# Reshaping a minibinder's interface with antibiotic biosynthesis monooxygenase

The target was antibiotic biosynthesis monooxygenase from Mycobacteriaceae.

Target sequence: MSSSVGLLVLLEAIRGKEQELSSFLSDSLESVVEEQGSSSWYAFRINQSQFGIYDTFAHESGRQAQLVGKVAETLGTRAEGLLASPPKIQPLEVLAFK

Starting binder sequence: NKLSEEMEELRDIIRESMINGDEDKQEEIVKELKEFAKSLTEDPEYSISMLAFFLQLVIAFIEILISSGGDPEFVKSLEELKEEIEKYIEELEQ

Folding the sequences together gives this model.
Amino acid sequence: MSSSVGLLVLLEAIRGKEQELSSFLSDSLESVVEEQGSSSWYAFRINQSQFGIYDTFAHESGRQAQLVGKVAETLGTRAEGLLASPPKIQPLEVLAFK
Amino acid sequence: NKLSEEMEELRDIIRESMINGDEDKQEEIVKELKEFAKSLTEDPEYSISMLAFFLQLVIAFIEILISSGGDPEFVKSLEELKEEIEKYIEELEQ
Repeated sequence: MSSSVGLLVLLEAIRGKEQELSSFLSDSLESVVEEQGSSSWYAFRINQSQFGIYDTFAHESGRQAQLVGKVAETLGTRAEGLLASPPKIQPLEVLAFK
Repeated sequence: NKLSEEMEELRDIIRESMINGDEDKQEEIVKELKEFAKSLTEDPEYSISMLAFFLQLVIAFIEILISSGGDPEFVKSLEELKEEIEKYIEELEQ
């Protein structure tokens, strides 16, 4: 199974909403598994208020589907009450994995 | 709901771009993306946060198309559209 492309999403939580964002990201795993588009999917926390998602895809079609999937839709609708700033959404090329 | 419909429109644009290899389709894709972004900016129901988020999704998709390569005029048109959207987002933050 090759993973040639990926997405890095960086999120900043509103002060006081850090646990809510953490729970949202943790709970999102079920939706991601059901969609079966990614080869790997990681939700992570960097520090108090900074979080992210890193996922990889075998095919471009999976990456593009993720951009308009359930997690993206939900983040968009909750951005005003959960995110302190617009997320950074960065497509990338996977150079190596194991 | 309205957000779900907007997301489906973006999905349709994405799906069409994956079929391409035709110069006429490439020009239509750029046009559809521009119309989609413009429609987001003109919708009074979107909060500034929602608008900025969806414009960031459009930018990410444009970057994917640019990185895929293709006709130089297609890539140039995508770069111009991306810059236009980025400038608009900066104006929103002021």

All structures and binding outcomes here were computed, and none was measured.

## Helix 3 and the start of helix 1

In the first trial, Phe61Tyr left predicted binding about the same. On the binder's helix 3, both rings rested against target Gln64, and the added hydroxyl showed no hydrogen bond to the target. Binder Gln56 gained contact with target Pro86, while binder Ile64 lost target Glu60. The starting design remained the incumbent, the best so far and the basis for the next trial.

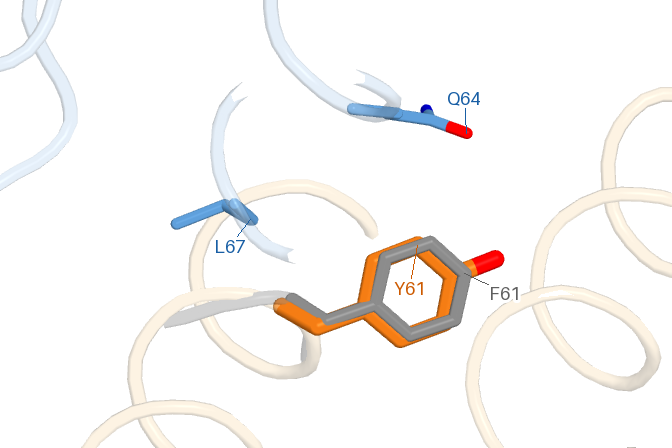
Phe61Tyr beside target Gln64 and Leu67, with the old side chain in gray, the new one in orange and target residues in blue. Throughout, dashed lines are the polar contacts of just the one model drawn; the discussion ignores those that don't recur across predictions.

Giving the binder Leu3Phe produced no real change in modelled binding. Leucine, near the start of helix 1, had lain against target Glu73 and Thr77, whereas phenylalanine only grazed target Leu67 and Val68. Binder Asn1 gained a hydrogen bond to target Glu73, but binder Arg11 lost its bond to the backbone of target Val68. These exchanges may have cancelled out, and the mutation was not kept.

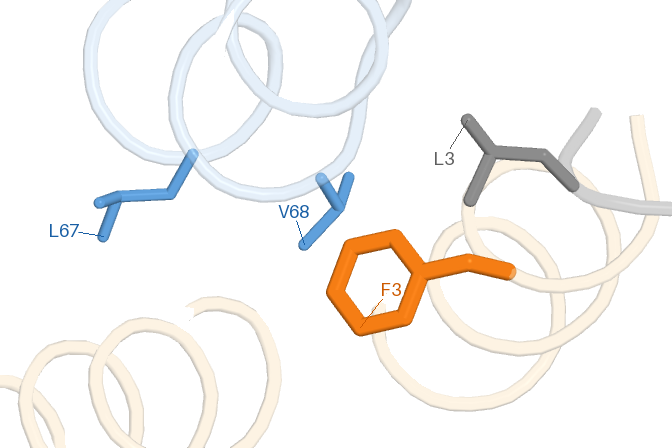
Leu3Phe near target Leu67 and Val68, with the old binder laid onto the new pose.

For Ala52Phe, predicted affinity was similar to the incumbent's. Either side chain at this helix 3 position touched target Pro86, so the much larger ring found no additional partner. Alanine stayed.

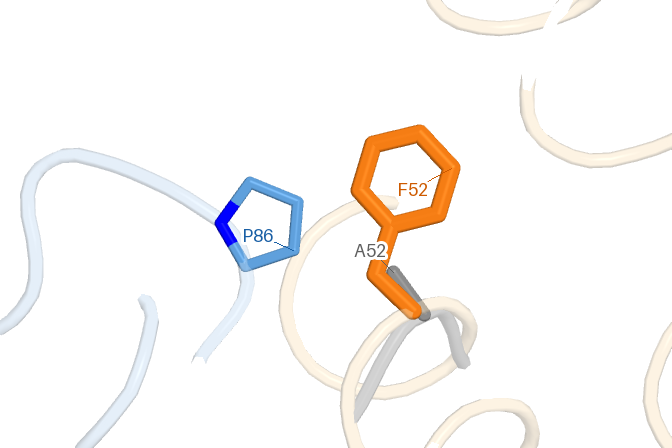
Ala52Phe next to target Pro86.

## The binding faces of helices 1 and 3

The variant combining Ala60Phe and Ile64Arg was predicted to bind far less tightly than the incumbent. On helix 3, Ala60 had sat against target Leu67 and Ile89, and Ile64 against target Glu60, Arg63 and Pro91. The variant could not be placed reliably on the target, so its contacts were unknown. Crowding by the ring or a positive charge near target Arg63 could each have contributed, and both mutations were dropped.

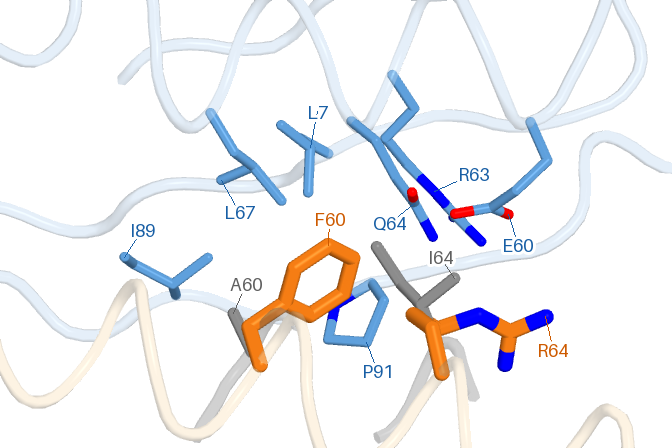
Ala60Phe and Ile64Arg among target residues including Glu60, Arg63, Leu67, Ile89 and Pro91.

The computed verdict on Met7Ile with Gln56Tyr was detrimental. Isoleucine kept methionine's contacts from helix 1 to target Val68 and Glu73. On helix 3, tyrosine settled against target Pro86, where glutamine had only skimmed target Pro86, Pro87 and Ile89. These contacts did not explain the loss, and the pair was discarded.

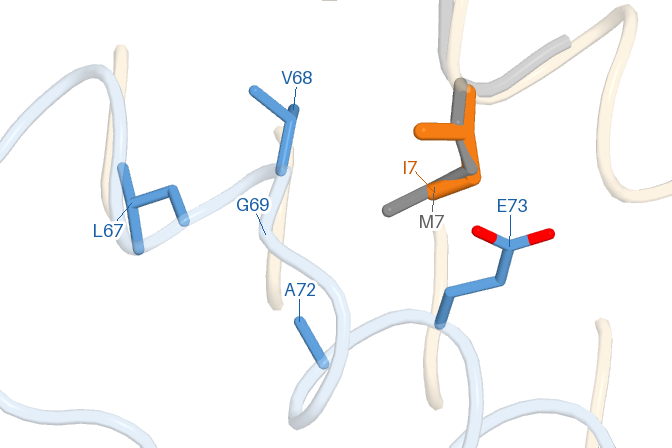
Met7Ile with target Leu67, Val68, Gly69, Ala72 and Glu73.

With Ala52Val and Ala60Ile together, predicted binding suffered. Valine failed to hold alanine's contact with target Pro86, while isoleucine reached target Pro91 as well as Leu67 and Ile89. Binder Leu3, Ser49 and Leu57 lost target Glu73, Ala79 and Ile89, respectively. The branched side chains may have disturbed the seating of helix 3, though neither could be blamed alone. Both alanines stayed.

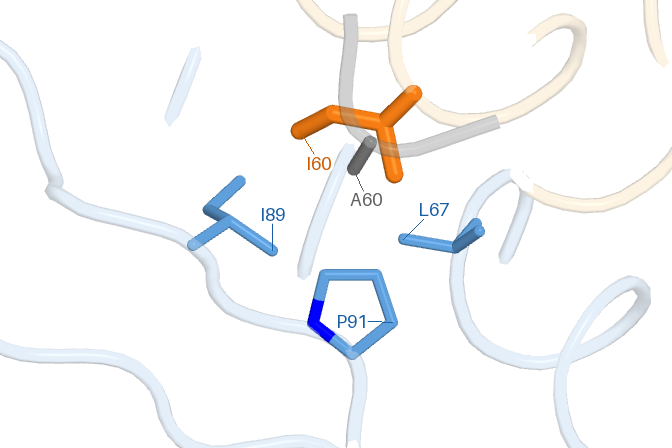
Ala60Ile facing target Leu67, Ile89 and Pro91.

Taking on Met18His and Ser47Asn made little difference to expected binding. Methionine on helix 1 had touched target Ser61 and Gln64, and histidine scarcely reached the latter. In the binder's loop, asparagine preserved serine's hydrogen bond to target Glu80, as another small hydrogen-bond donor might. The incumbent stood.

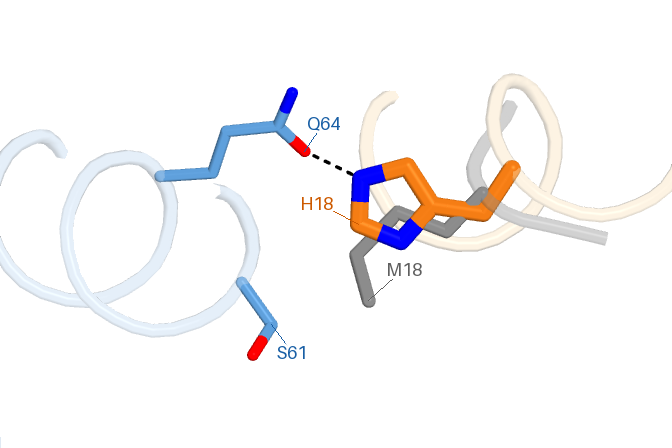
Met18His near target Ser61 and Gln64.

For Ala60Tyr alone, predicted affinity was far lower than the incumbent's. Alanine's methyl group had fitted against target Leu67 and Ile89, but with tyrosine no dependable bound arrangement emerged. This rejected mutation isolated position 60 and suggested that there was too little room there for an aromatic ring.

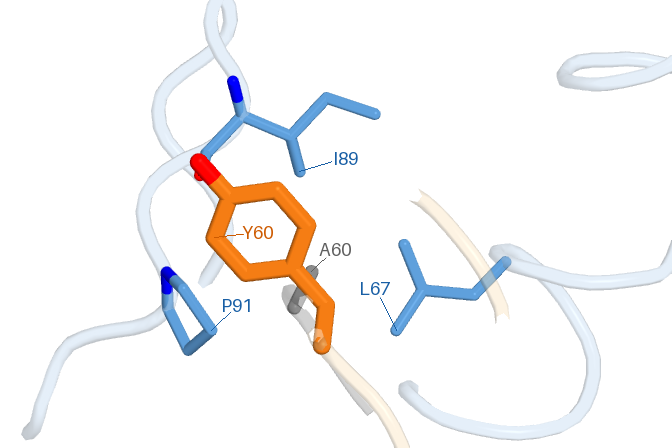
Ala60Tyr with target Leu67, Ile89 and Pro91.

The Leu57Tyr variant was modelled as binding less tightly than the incumbent. Tyrosine kept leucine's contacts from helix 3 to target Leu67 and Ile89 and added target Ala72. However, binder Phe53 lost that same alanine, and binder Ser49 lost target Ala79. The ring may have displaced its neighbour, or its hydroxyl may have suited this hydrophobic patch poorly. Leucine was retained.

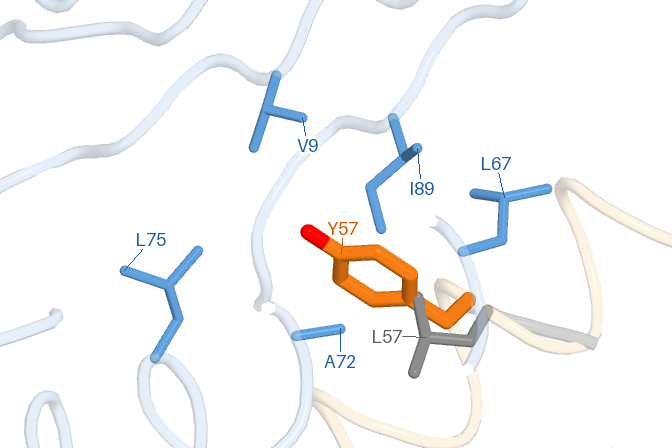
Leu57Tyr among target Val9, Leu67, Ala72, Leu75 and Ile89.

Arg11Glu was judged inconsequential for predicted binding. Glutamate on helix 1 still lay against target Val68 but could not donate arginine's hydrogen bond to its backbone, and binder Ile14 also lost touch with that valine. Tolerance of a charge reversal suggested that the bond contributed little. The incumbent was unchanged.

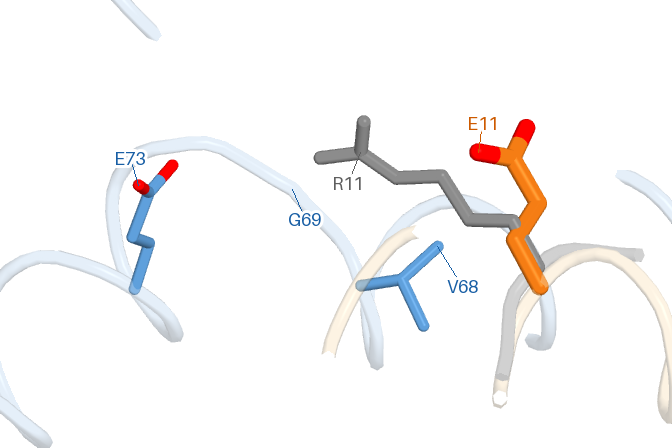
Arg11Glu beside target Val68, Gly69 and Glu73.

## The target's stretch from Pro86 to Pro91

With Glu93Tyr, predicted binding improved. Glutamate, near the end of helix 4, had hardly reached target Pro86, whereas tyrosine lay against it. Aromatic faces often pair well with proline rings, which may explain the gain, along with a new contact between binder Gln56 and target Ile89. This variant became the incumbent.

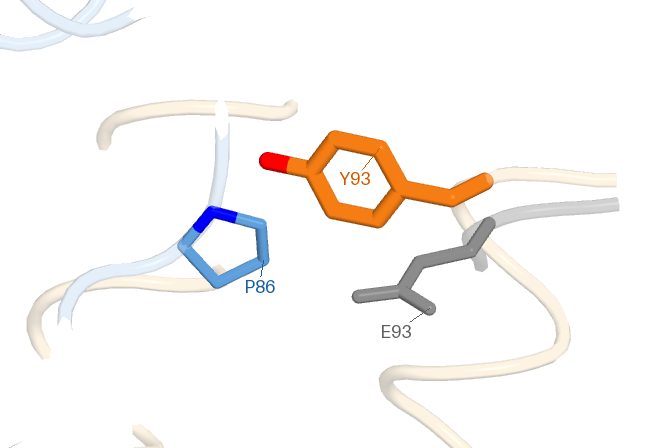
Glu93Tyr next to target Pro86.

Adding Ala60Leu to that design resulted in a large loss of predicted binding. Alanine had been touching target Ile89 and Pro91, and leucine added target Leu67. Yet binder Ser49, Gln56 and Leu57 lost target Ala79, Ile89 and Leu67, respectively. Extra bulk probably propped helix 3 away from the surface, so that a local contact came at the neighbours' expense. The mutation was rejected.

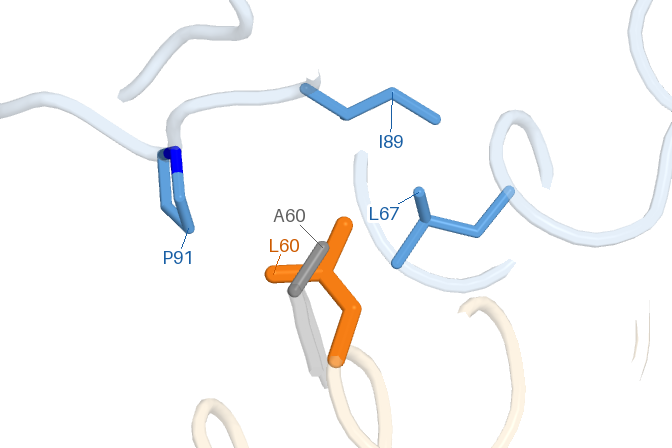
Ala60Leu facing target Leu67, Ile89 and Pro91.

## Helix 1 near target Gln64 and Val68

For Ile14Ala, computed affinity was similar to the incumbent's. Shortening this helix 1 side chain nearly removed its contact with target Gln64. Meanwhile, binder Arg11 formed a salt bridge with target Glu73, and binder Phe53 and Gln56 reached target Leu83 and Pro87, respectively, perhaps compensating. Isoleucine stayed.

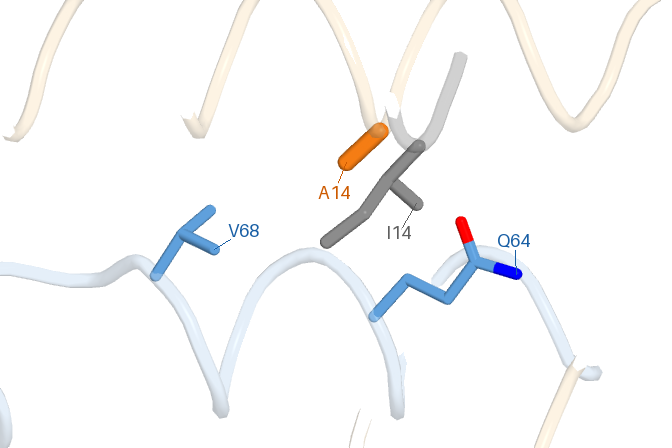
Ile14Ala near target Gln64 and Val68.

Leu3Phe, tried again with binder Tyr93 present, gave a variant predicted to bind more tightly than the incumbent. As before, the ring gave up leucine's contacts with target Glu73 and Thr77 and only brushed target Leu67 and Val68, and binder Arg11 lost its hydrogen bond. This time, binder Ser4, Glu8 and Met50 gained target Gly69, Val68 and Glu80, respectively. The benefit seemed to come from a wider adjustment, and it showed that a neutral mutation could fare differently in another background. Phe3 joined Tyr93 in the incumbent.

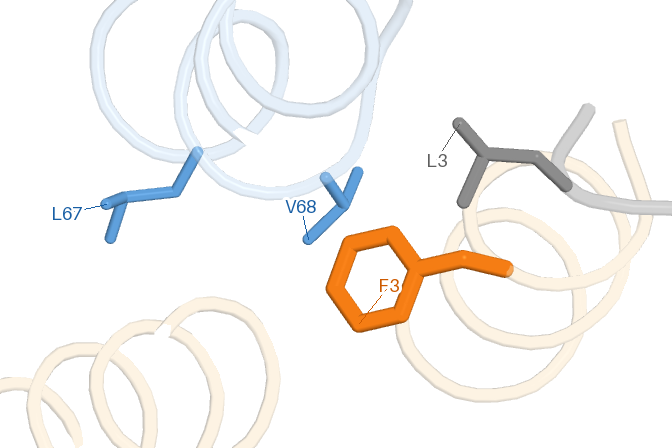
Leu3Phe beside target Leu67 and Val68, with the old binder superimposed on the new pose.

The modelled verdict on Phe3Leu with Ile89Leu was detrimental. The restored Leu3 found no stable partner in place of the ring's faint contacts. The binder's own Ile89, on helix 4, had rested on target Pro86, and leucine did not hold that contact. The contacts just gained by binder Ser4, Glu8 and Met50 also disappeared, although others formed. Either mutation could have been responsible, and neither was kept.

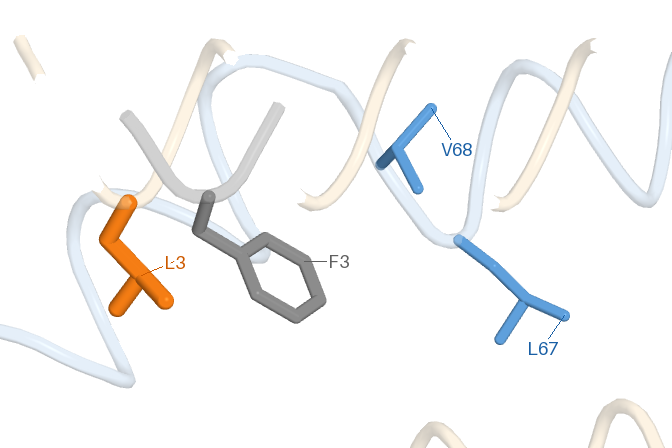
Phe3Leu near target Leu67 and Val68.

As for Arg15Thr, predicted binding was essentially unaffected. Arginine on helix 1 had only grazed target Ser61, and threonine did the same to target Gln64, consistent with a position at the rim of the interface. The incumbent kept arginine.

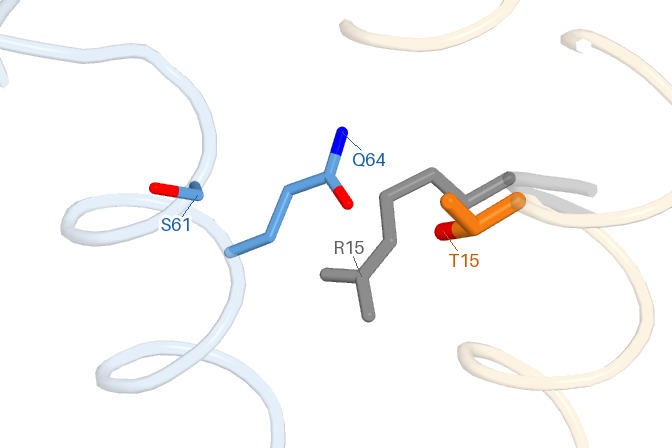
Arg15Thr with target Ser61 and Gln64.

## Positions 49 and 56 on helix 3

Introducing Ser49Val and Gln56Met brought no appreciable change in expected binding. Serine had made only glancing contact with target Glu80 and Gly81, while valine sat against target Ala79 and Glu80. Methionine, however, loosened glutamine's contacts with target Pro87 and Ile89. A gain at one position may have offset a loss at the other, and the pair was set aside.

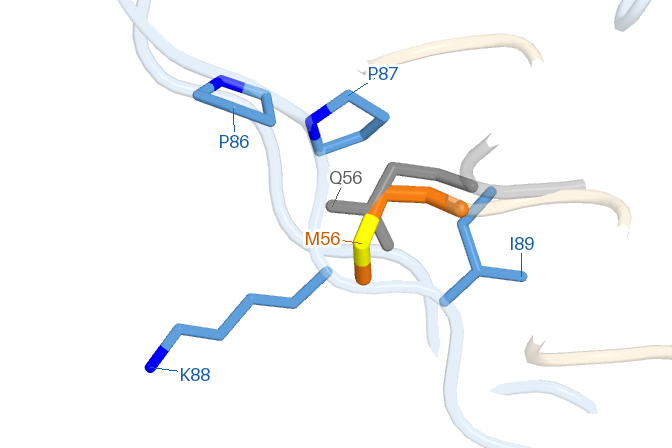
Gln56Met alongside target Pro86, Pro87, Lys88 and Ile89.

For Ser49Phe with Gln56Glu, predicted affinity was higher than the incumbent's. Phenylalanine reached well beyond serine, spanning target Gly76, Glu80, Leu83, Pro86 and Pro87, a largely nonpolar surface suited to a ring. Glutamate traded glutamine's packing for a salt bridge with target Lys88. The binder also shifted, bringing its Phe3 onto target Gly76 and Thr77 and its Met7 onto target Ala72, while its Ser4 and Glu8 left target Gly69 and Val68. Both mutations plausibly helped, but their effects were not separated. Both were carried forward.

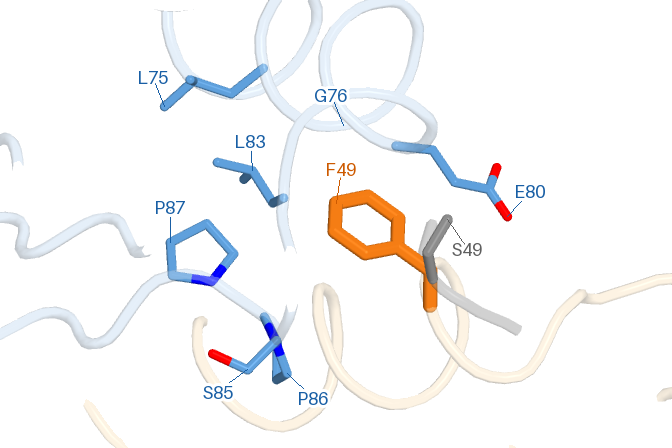
Ser49Phe among target residues including Gly76, Glu80, Leu83, Pro86 and Pro87.

## The interface as a whole

The best design overall carried Leu3Phe, Ser49Phe, Gln56Glu and Glu93Tyr. It was predicted to bind far better than the starting design, and its interface was modelled with confidence.

Final binder sequence: NKFSEEMEELRDIIRESMINGDEDKQEEIVKELKEFAKSLTEDPEYSIFMLAFFLELVIAFIEILISSGGDPEFVKSLEELKEEIEKYIEELYQ

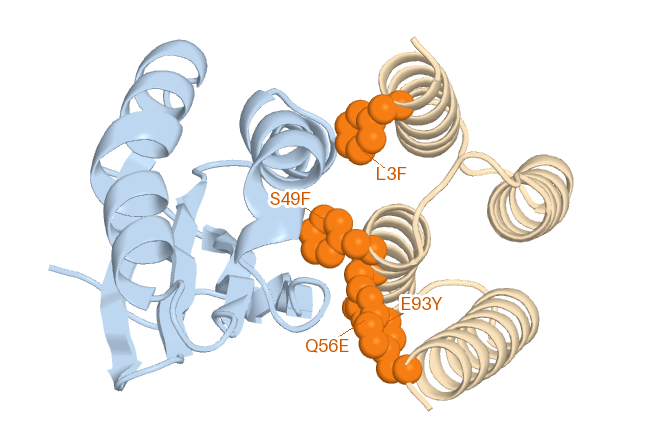
The final complex, with the target in pale blue, the binder in pale orange and side chains that differ from the start as orange spheres.

The predictions favored a closely fitted, mostly hydrophobic face on helix 3. Binder Phe53 covered target Ala72, Leu75, Gly76 and Pro87, binder Leu57 and Ala60 met target Leu67 and Ile89, and binder Glu63 and Ile64 reached target Pro91. Around target Pro86, they favored aromatic rings: tyrosine at binder position 93, which helped alone, and phenylalanine at 49, tested only together with a glutamate at 56 facing target Lys88. A ring at binder position 52 added nothing evident.

Helix 1 supplied hydrophobic contacts to target Val68 through binder Met7, Leu10 and Ile14, while binder Ser4 and the loop residue Ser47 hydrogen-bonded to target Glu73 and Glu80, respectively. Phenylalanine at binder position 3 was favored only once Tyr93 was present. Binder positions 11, 14, 15, 18, 47 and 61 tolerated the replacements tried.

Most clearly, the predictions favored keeping binder position 60 as small as alanine, since every variant with a larger residue there fared worse. They also argued against tyrosine at 57, and against the pairs Met7Ile with Gln56Tyr and Phe3Leu with Ile89Leu. The favored binder added rings beside the target's proline loop and avoided extra bulk opposite target Leu67 and Ile89.